# Mutating a minibinder against a RelE/ParE family toxin

The target was a bacterial RelE/ParE family toxin of a type II toxin-antitoxin system.

Target sequence: MAGYLLVPEARTDLHEILNYIAEDSVDSALRVHSRFIEIFELLAENPDAGHYREDLTSRPVRFFPVYSYLVVYLAGTSPVQIVRVLGGAQDVETILN

Starting binder sequence: MKSEEEILKELSEFIKKFIEEEDYEELKKAFKGKDFKKFPFKKLKKLKKKIQKKFKKQKGIEVEEADVFLILFEALLKFRKKVKQ

Here is the predicted structure of the unmutated complex.
């Protein structure tokens, strides 16, 4: 059991990111995907590694950066739930609320 | 009726089998040779469509493109590790 899961919206987020990268280089997209997997496994083993941003949302989610993206996740569940994967330029407050 | 978790598990097993039986030699060449850096997006799209179509035909279930993509990518990463050993 992986110790994490991606909710449907997070799967869509990650697909859009990887598909965009894959248009230029499938190899790069596979490397980026591998890095995300490493981080999801890290968060599963260390749920408190990310931090809250109460200035951005009242949702009980933590944030962890990967490249220019933000992994948004619920730490208090088993398995850990990846809720969103957002681009750094996106309006996180609007998207999460 | 099947849960989303059961459907995704079936899709994962299907994709693993599909890669090992349908496109094994093409992927093996790509990962072992000089060519995976040049594996084109067009081939990826074609593979994704083929998987989606065959899964619907064999299981009668439509699956989201995102799920096919991500599971295919996980399978490709595992396949790459296996071939490069």

All structures and binding effects here were predicted, not measured, and may be mistaken.

## Phe41Trp and Phe69Asp

Phe41Trp with Phe69Asp greatly reduced predicted binding relative to the starting design, which remained the baseline. On binder helix 2, Trp41 kept the contacts with target Asn19, Ala22 and Glu23. On helix 3, Phe69 had packed against target His15, Leu18 and Asn19; aspartate hydrogen-bonded to His15 and Asn19 but no longer reached Leu18. Losing that nonpolar contact was a plausible cause, although tryptophan may have contributed.

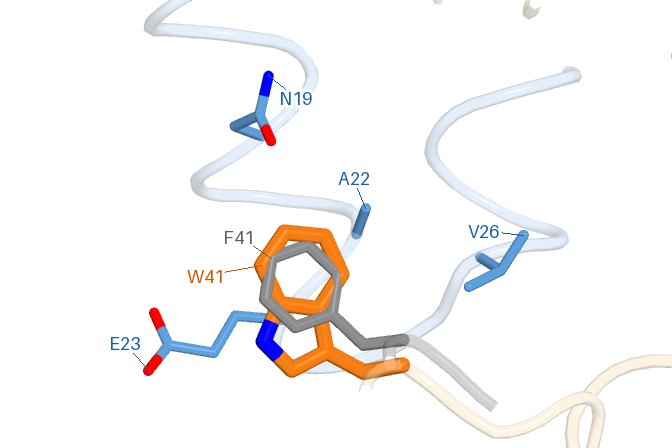
Phe41Trp beside target Asn19, Ala22 and Glu23, with the old side chain gray, the new one orange and target residues blue. These views use one predicted model apiece and draw its polar contacts as dashes; only those that persist from model to model count as bonds in the text.

## Glu74Ser and Leu77Ile

Glu74Ser and Leu77Ile, both on helix 3, improved predicted binding and were carried forward. Glu74 had rested against target His33, whereas the shorter serine formed a hydrogen bond with it. Ile77 covered target Leu30, His33 and Ser34 just as leucine had, leaving the new bond as a possible explanation.

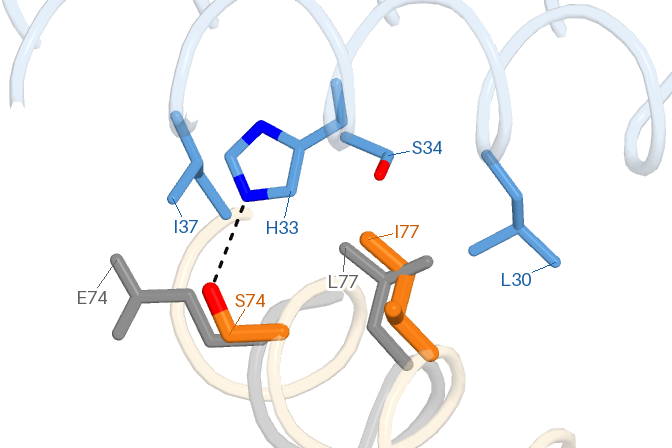
Leu77Ile and Glu74Ser near target Leu30, His33 and Ser34.

## Leu44Ser, Phe69Tyr and Arg80His

Combining Leu44Ser, Phe69Tyr and Arg80His was predicted to be strongly deleterious. No reliable bound arrangement emerged, so only the old contacts offered clues. Serine shortened a helix 2 side chain that had touched target Val26, tyrosine added a hydroxyl to the ring facing target Leu18, and the mostly uncharged histidine replaced the salt-bridge partner of target Asp27.

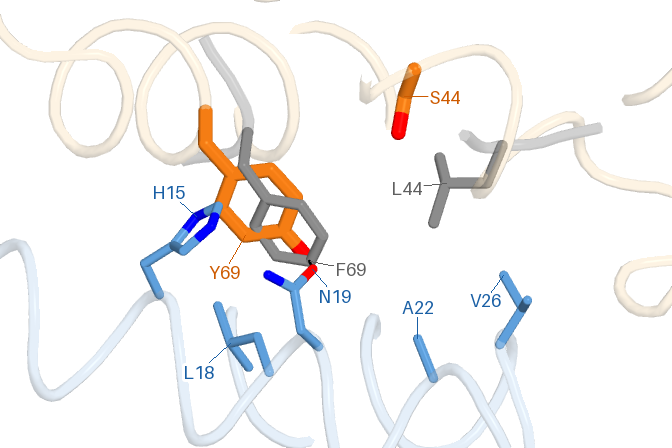
Phe69Tyr and Leu44Ser with target His15, Leu18, Asn19 and Val26.

## Phe36Val, Phe41Leu and Glu65Leu

Phe36Val, Phe41Leu and Glu65Leu together were expected to hurt binding severely. In the baseline, the binder's loop residue Phe36 lay against target Val26, Asp27 and Leu30, Phe41 covered the area around target Ala22, and Glu65 touched target His15. Shrinking both aromatic side chains may have removed useful packing, but the variant's position on the target was uncertain.

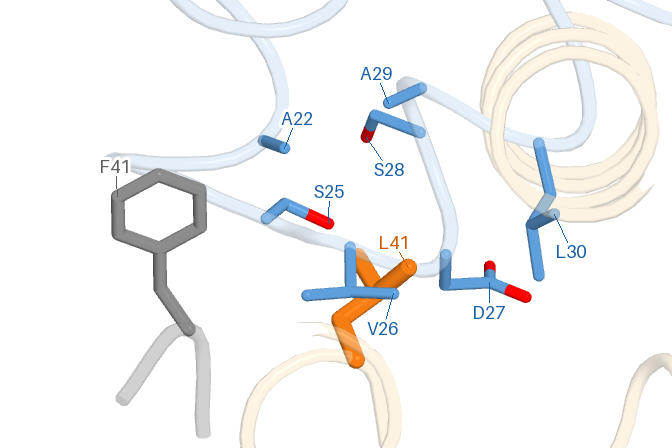
Phe41Leu superimposed on the baseline pose, with target Ala22, Val26, Asp27 and Leu30.

## Lys37Arg, Pro40Phe and Ile77Leu

Predicted binding was sharply reduced by Lys37Arg, Pro40Phe and Ile77Leu, and the new contacts could not be trusted. In the binder's loop, Lys37 had touched target Asp27 and Pro40 had grazed target Val26. Leucine had already fitted at position 77 in the starting design, so suspicion fell on the loop, where proline may have restrained the backbone.

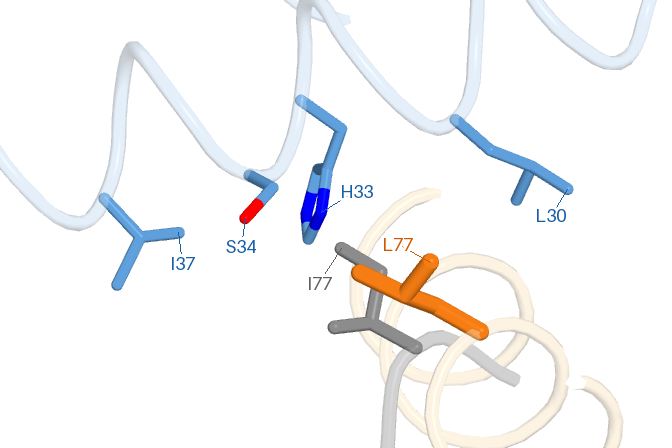
Ile77Leu beside target Leu30, His33 and Ser34.

## Glu4Lys and Phe69Tyr

The variant carrying Glu4Lys and Phe69Tyr had reduced predicted binding. Glu4, on helix 1, had formed a salt bridge with target Arg11, while the positively charged lysine found no lasting partner. Tyr69 still met target His15, Leu18 and Asn19. Charge reversal was the more visible explanation, though a cost from the added hydroxyl could not be excluded.

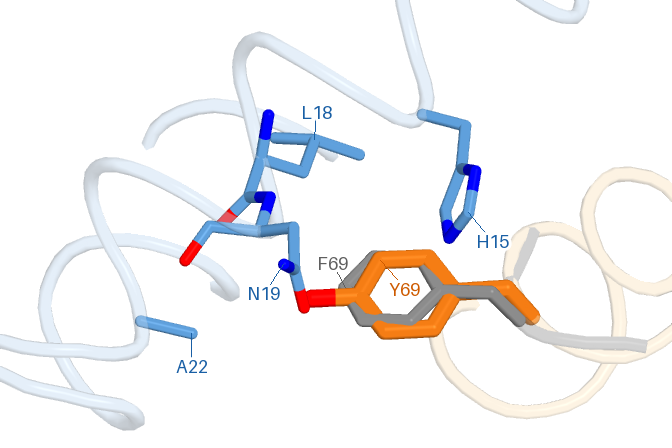
Phe69Tyr against target His15, Leu18 and Asn19.

## Phe36Met, Glu65Gly and Arg80Pro

Phe36Met, Glu65Gly and Arg80Pro were predicted to be highly deleterious as a set. Met36 retained target Asp27 but lost Val26 and Leu30. Gly65 gave up target His15, Pro80 lost the salt bridge to target Asp27, and the binder's Ile77 slipped off target Leu30. Glycine and proline both tend to destabilize helices, so helix 3 itself may also have suffered.

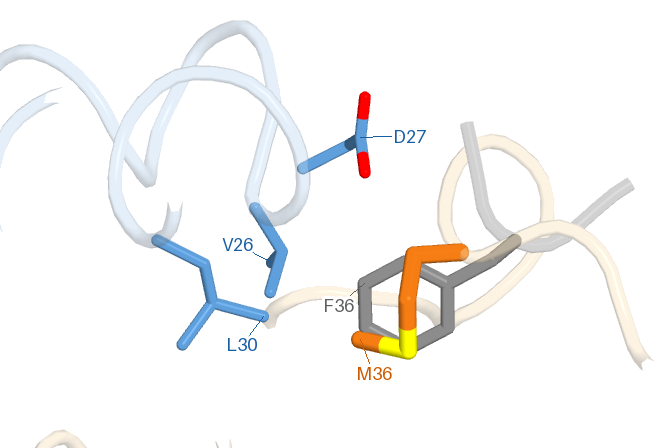
Phe36Met near target Val26, Asp27 and Leu30.

## Pro40Phe, Ala66Asn and Leu70Lys

With Pro40Phe, Ala66Asn and Leu70Lys, predicted binding was greatly reduced, and the binder could not be placed reliably. On helix 3, Ala66 had sat against target His15, and Leu70 against target Arg11 and Leu14. Lysine would put a positive charge beside an arginine and a hydrophobic side chain, probably a poor match, although its effect was not isolated.

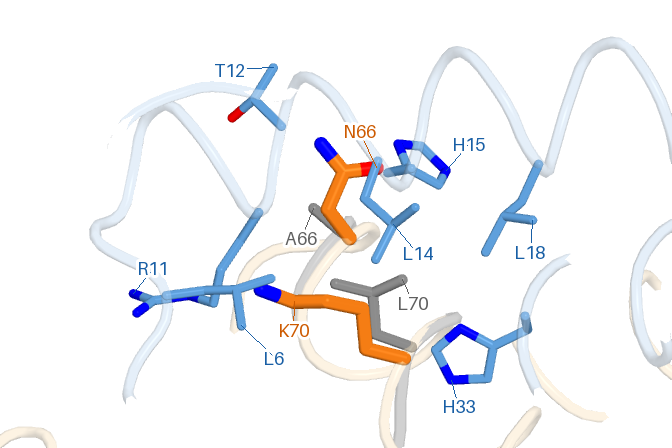
Leu70Lys and Ala66Asn overlaid on the baseline pose, with target Arg11, Leu14 and His15.

## Phe39Leu, Phe41Tyr and Ile71Leu

Phe39Leu, Phe41Tyr and Ile71Leu were expected to help binding, and this variant became the baseline. Tyr41 preserved the ring's packing against target Asn19, Ala22 and Glu23 while adding a hydrogen bond to Asn19, which suited this partly polar patch. In the loop, Leu39 still touched target Val26, though Phe36 lost target Val26 and Leu30. Position 71 made no persistent target contact before or after. The tyrosine offered the clearest rationale, but any of the mutations could have contributed.

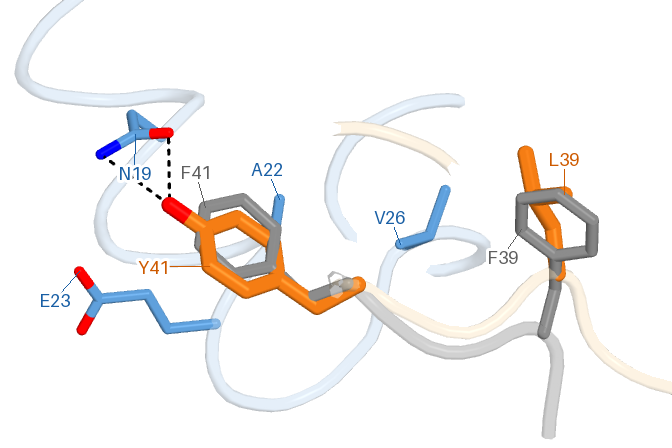
Phe41Tyr and Phe39Leu with target Asn19, Ala22, Glu23 and Val26.

## Leu70Phe and Phe73Tyr

Leu70Phe plus Phe73Tyr, in the middle of helix 3, strongly reduced predicted binding. Phe70 kept target Leu14, lost Arg11 and now packed against Leu6, His33 and Ile37. Tyr73 retained target Leu18, Ala29, Leu30 and His33. The contacts alone did not explain so large a loss; crowding at position 70 or burial of the tyrosine hydroxyl might have.

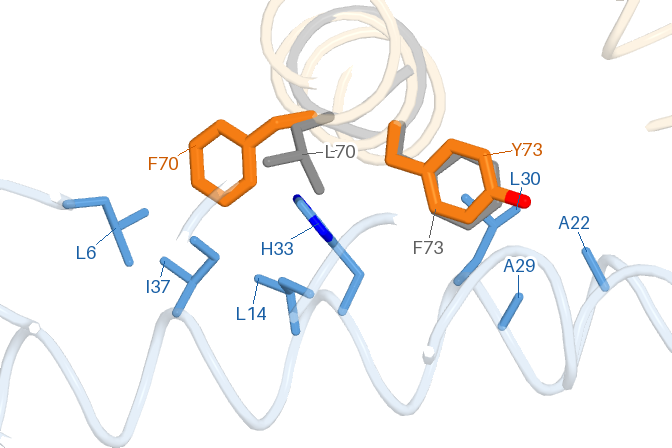
Phe73Tyr and Leu70Phe among target Leu6, Leu14, Leu30, His33 and Ile37.

## Lys59Tyr and Phe73Leu

Lys59Tyr and Phe73Leu were predicted to be beneficial, and both entered the baseline. Leu73 relinquished target Ala29 but kept Leu18, Leu30 and His33, and the binder's Leu70 gained a backbone hydrogen bond to target His33. The smaller side chain may have let helix 3 settle more comfortably. Position 59, on helix 2, had no stable target contact with either residue, though an indirect effect remained possible.

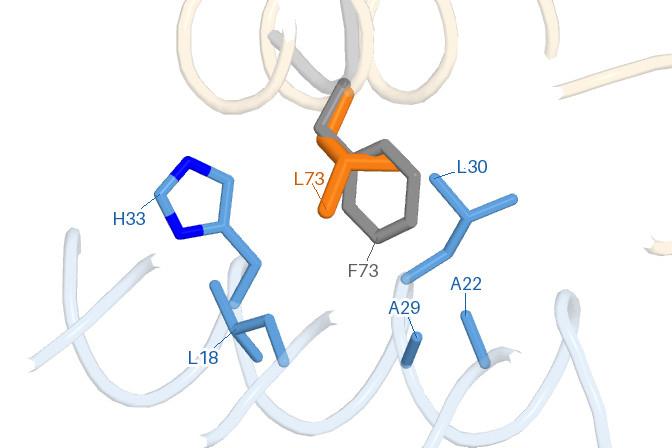
Phe73Leu beside target Leu18, Ala29, Leu30 and His33.

## Tyr41Asn, Ala66Glu and Asp67Trp

Introducing Tyr41Asn, Ala66Glu and Asp67Trp was expected to hurt binding badly. Asn41 reached only target Ala22, losing Glu23 and both the packing and the hydrogen bond at Asn19. Trp67 still touched target Arg11 but could not form aspartate's salt bridge. The binder's Glu66 and Glu64 paired with that arginine instead, and Glu66 hydrogen-bonded to target Thr12, yet these additions apparently failed to offset the losses.

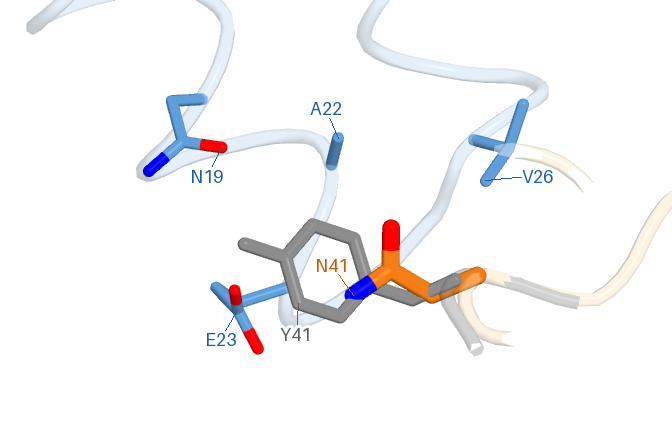
Tyr41Asn near target Asn19, Ala22 and Glu23.

## Leu47Ile and Ile77Leu

Leu47Ile with Ile77Leu left predicted binding essentially unchanged, and the baseline was kept. Position 47, on helix 2, did not engage the target consistently in either form, and Leu77 met the same target residues as isoleucine: Leu30, His33 and Ser34. Either isomer seemed acceptable there, hinting that the earlier gain from Glu74Ser and Leu77Ile owed more to the serine.

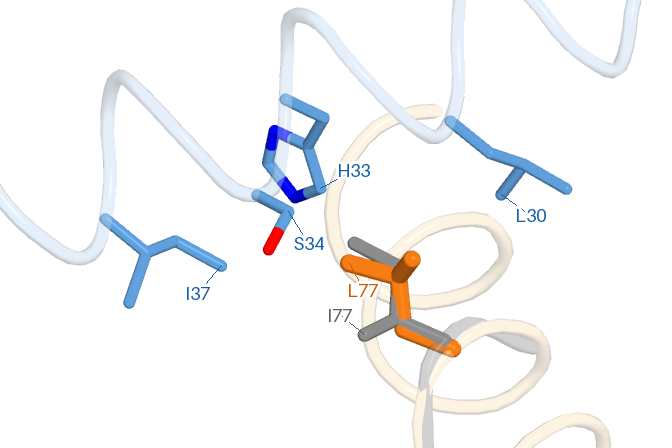
Ile77Leu with target Leu30, His33, Ser34 and Ile37.

## Pro40Val and Phe69Ala

The pairing of Pro40Val and Phe69Ala was predicted to be severely deleterious. Val40 made fuller contact with target Val26 than proline had, but Ala69 touched only target His15, leaving Leu18 and Asn19 behind. As with aspartate earlier, this suggested a need for the large ring at position 69, although removing the loop proline may also have been costly.

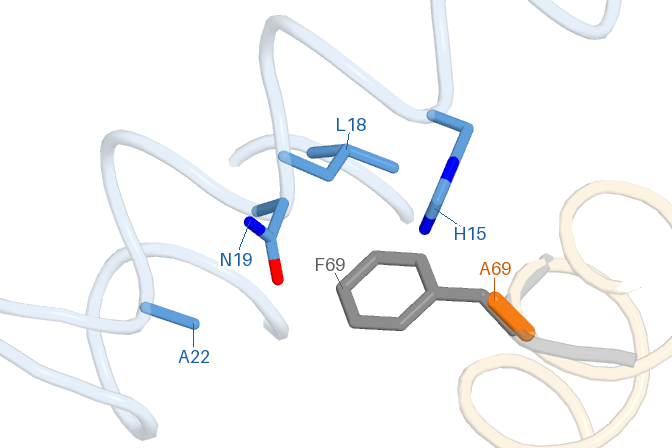
Phe69Ala facing target His15, Leu18 and Asn19.

## Glu4Pro and Leu73Ile

Glu4Pro and Leu73Ile reduced predicted binding. Proline removed the salt bridge to target Arg11. Ile73 held target Leu30 and His33 but lost Leu18, perhaps because isoleucine branches closer to the backbone. The binder's Leu70 also lost its backbone hydrogen bond to target His33, and a new contact between binder Leu76 and target Leu30 did not appear to compensate.

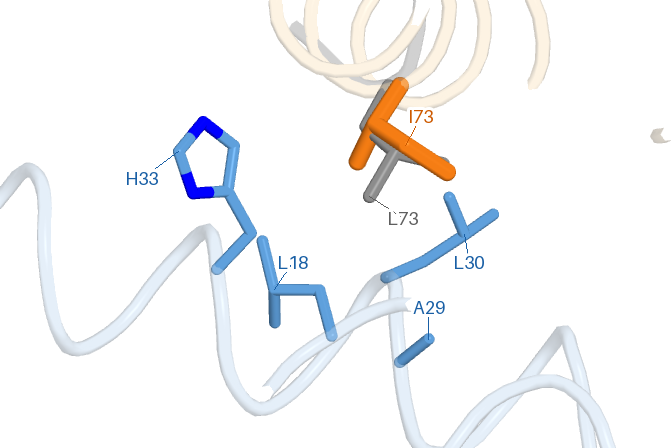
Leu73Ile near target Leu18, Leu30 and His33.

## Glu65Arg, Leu70Ala and Leu73Lys

Together, Glu65Arg, Leu70Ala and Leu73Lys were expected to hurt binding greatly, and they yielded no dependable model of the complex. Glu65 had no regular target partner in this baseline, whereas the leucines had covered target Arg11, Leu14, Leu18, Leu30 and His33. Truncating one and charging the other probably disrupted the hydrophobic center of the interface.

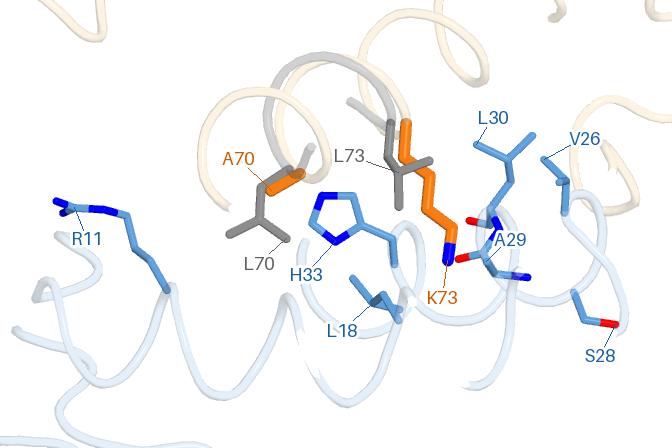
Leu70Ala and Leu73Lys placed on the baseline pose, with target Arg11, Leu18, Leu30 and His33.

## Lys38His, Phe69Gln and Leu73Asn

Lys38His, Phe69Gln and Leu73Asn were jointly predicted to be deleterious. Loop position 38 lacked a lasting target contact either way. Gln69 kept only target His15, and Asn73 kept target Leu30 and His33, so neither reached Leu18. Asn73 hydrogen-bonded to target His33, but binder Leu70 and Ser74 lost their hydrogen bonds to it. Despite new packing of Leu70 on target His33 and Leu76 on target Leu30, the polar amides seemed poor replacements for hydrophobic side chains.

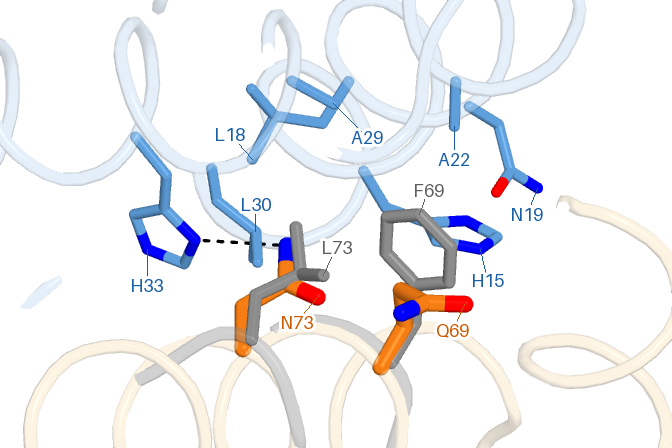
Leu73Asn and Phe69Gln among target His15, Leu18, Leu30 and His33.

## The final design

The best design was the baseline established by Lys59Tyr and Phe73Leu, which also carried Phe39Leu, Phe41Tyr, Ile71Leu, Glu74Ser and Leu77Ile. Its predicted binding was greatly improved over the start, and its interface was modelled with confidence.

Final binder sequence: MKSEEEILKELSEFIKKFIEEEDYEELKKAFKGKDFKKLPYKKLKKLKKKIQKKFKKQYGIEVEEADVFLLLLSALIKFRKKVKQ

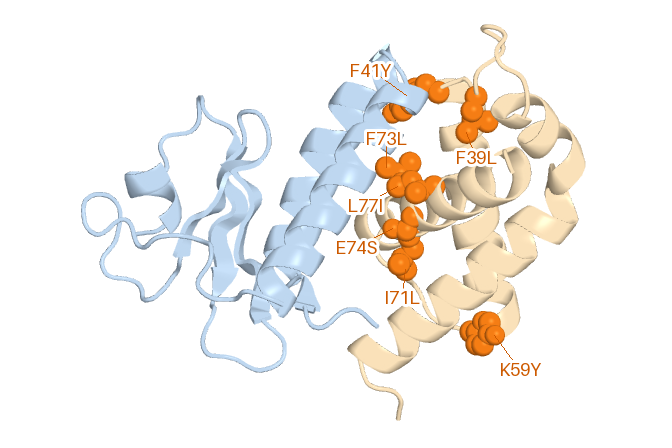
The final complex, with the target pale blue, the binder pale orange and side chains that differ from the start as orange spheres.

## What this target wants from a binder

The predictions favored a hydrophobic face on binder helix 3: phenylalanine at 69, leucines at 70 and 73, and isoleucine or leucine at 77, together covering target Leu14, Leu18 and Leu30. Alongside it, Ala66 met target His15, and Leu39 and Leu44 covered target Val26.

Around that center, the favored design supplied polar partners: Tyr41 for target Asn19, Ser74 for target His33, acidic Glu4 and Asp67 for target Arg11, and Arg80 for target Asp27.

Because mutations always came in groups, these preferences were inferences. With that limit, the predictions argued against small or polar residues at binder positions 69, 70 and 73, enlarging 70 and 73 together, removing the ring at 41, replacing Pro40, giving up the original salt bridges, and putting glycine or proline into helix 3.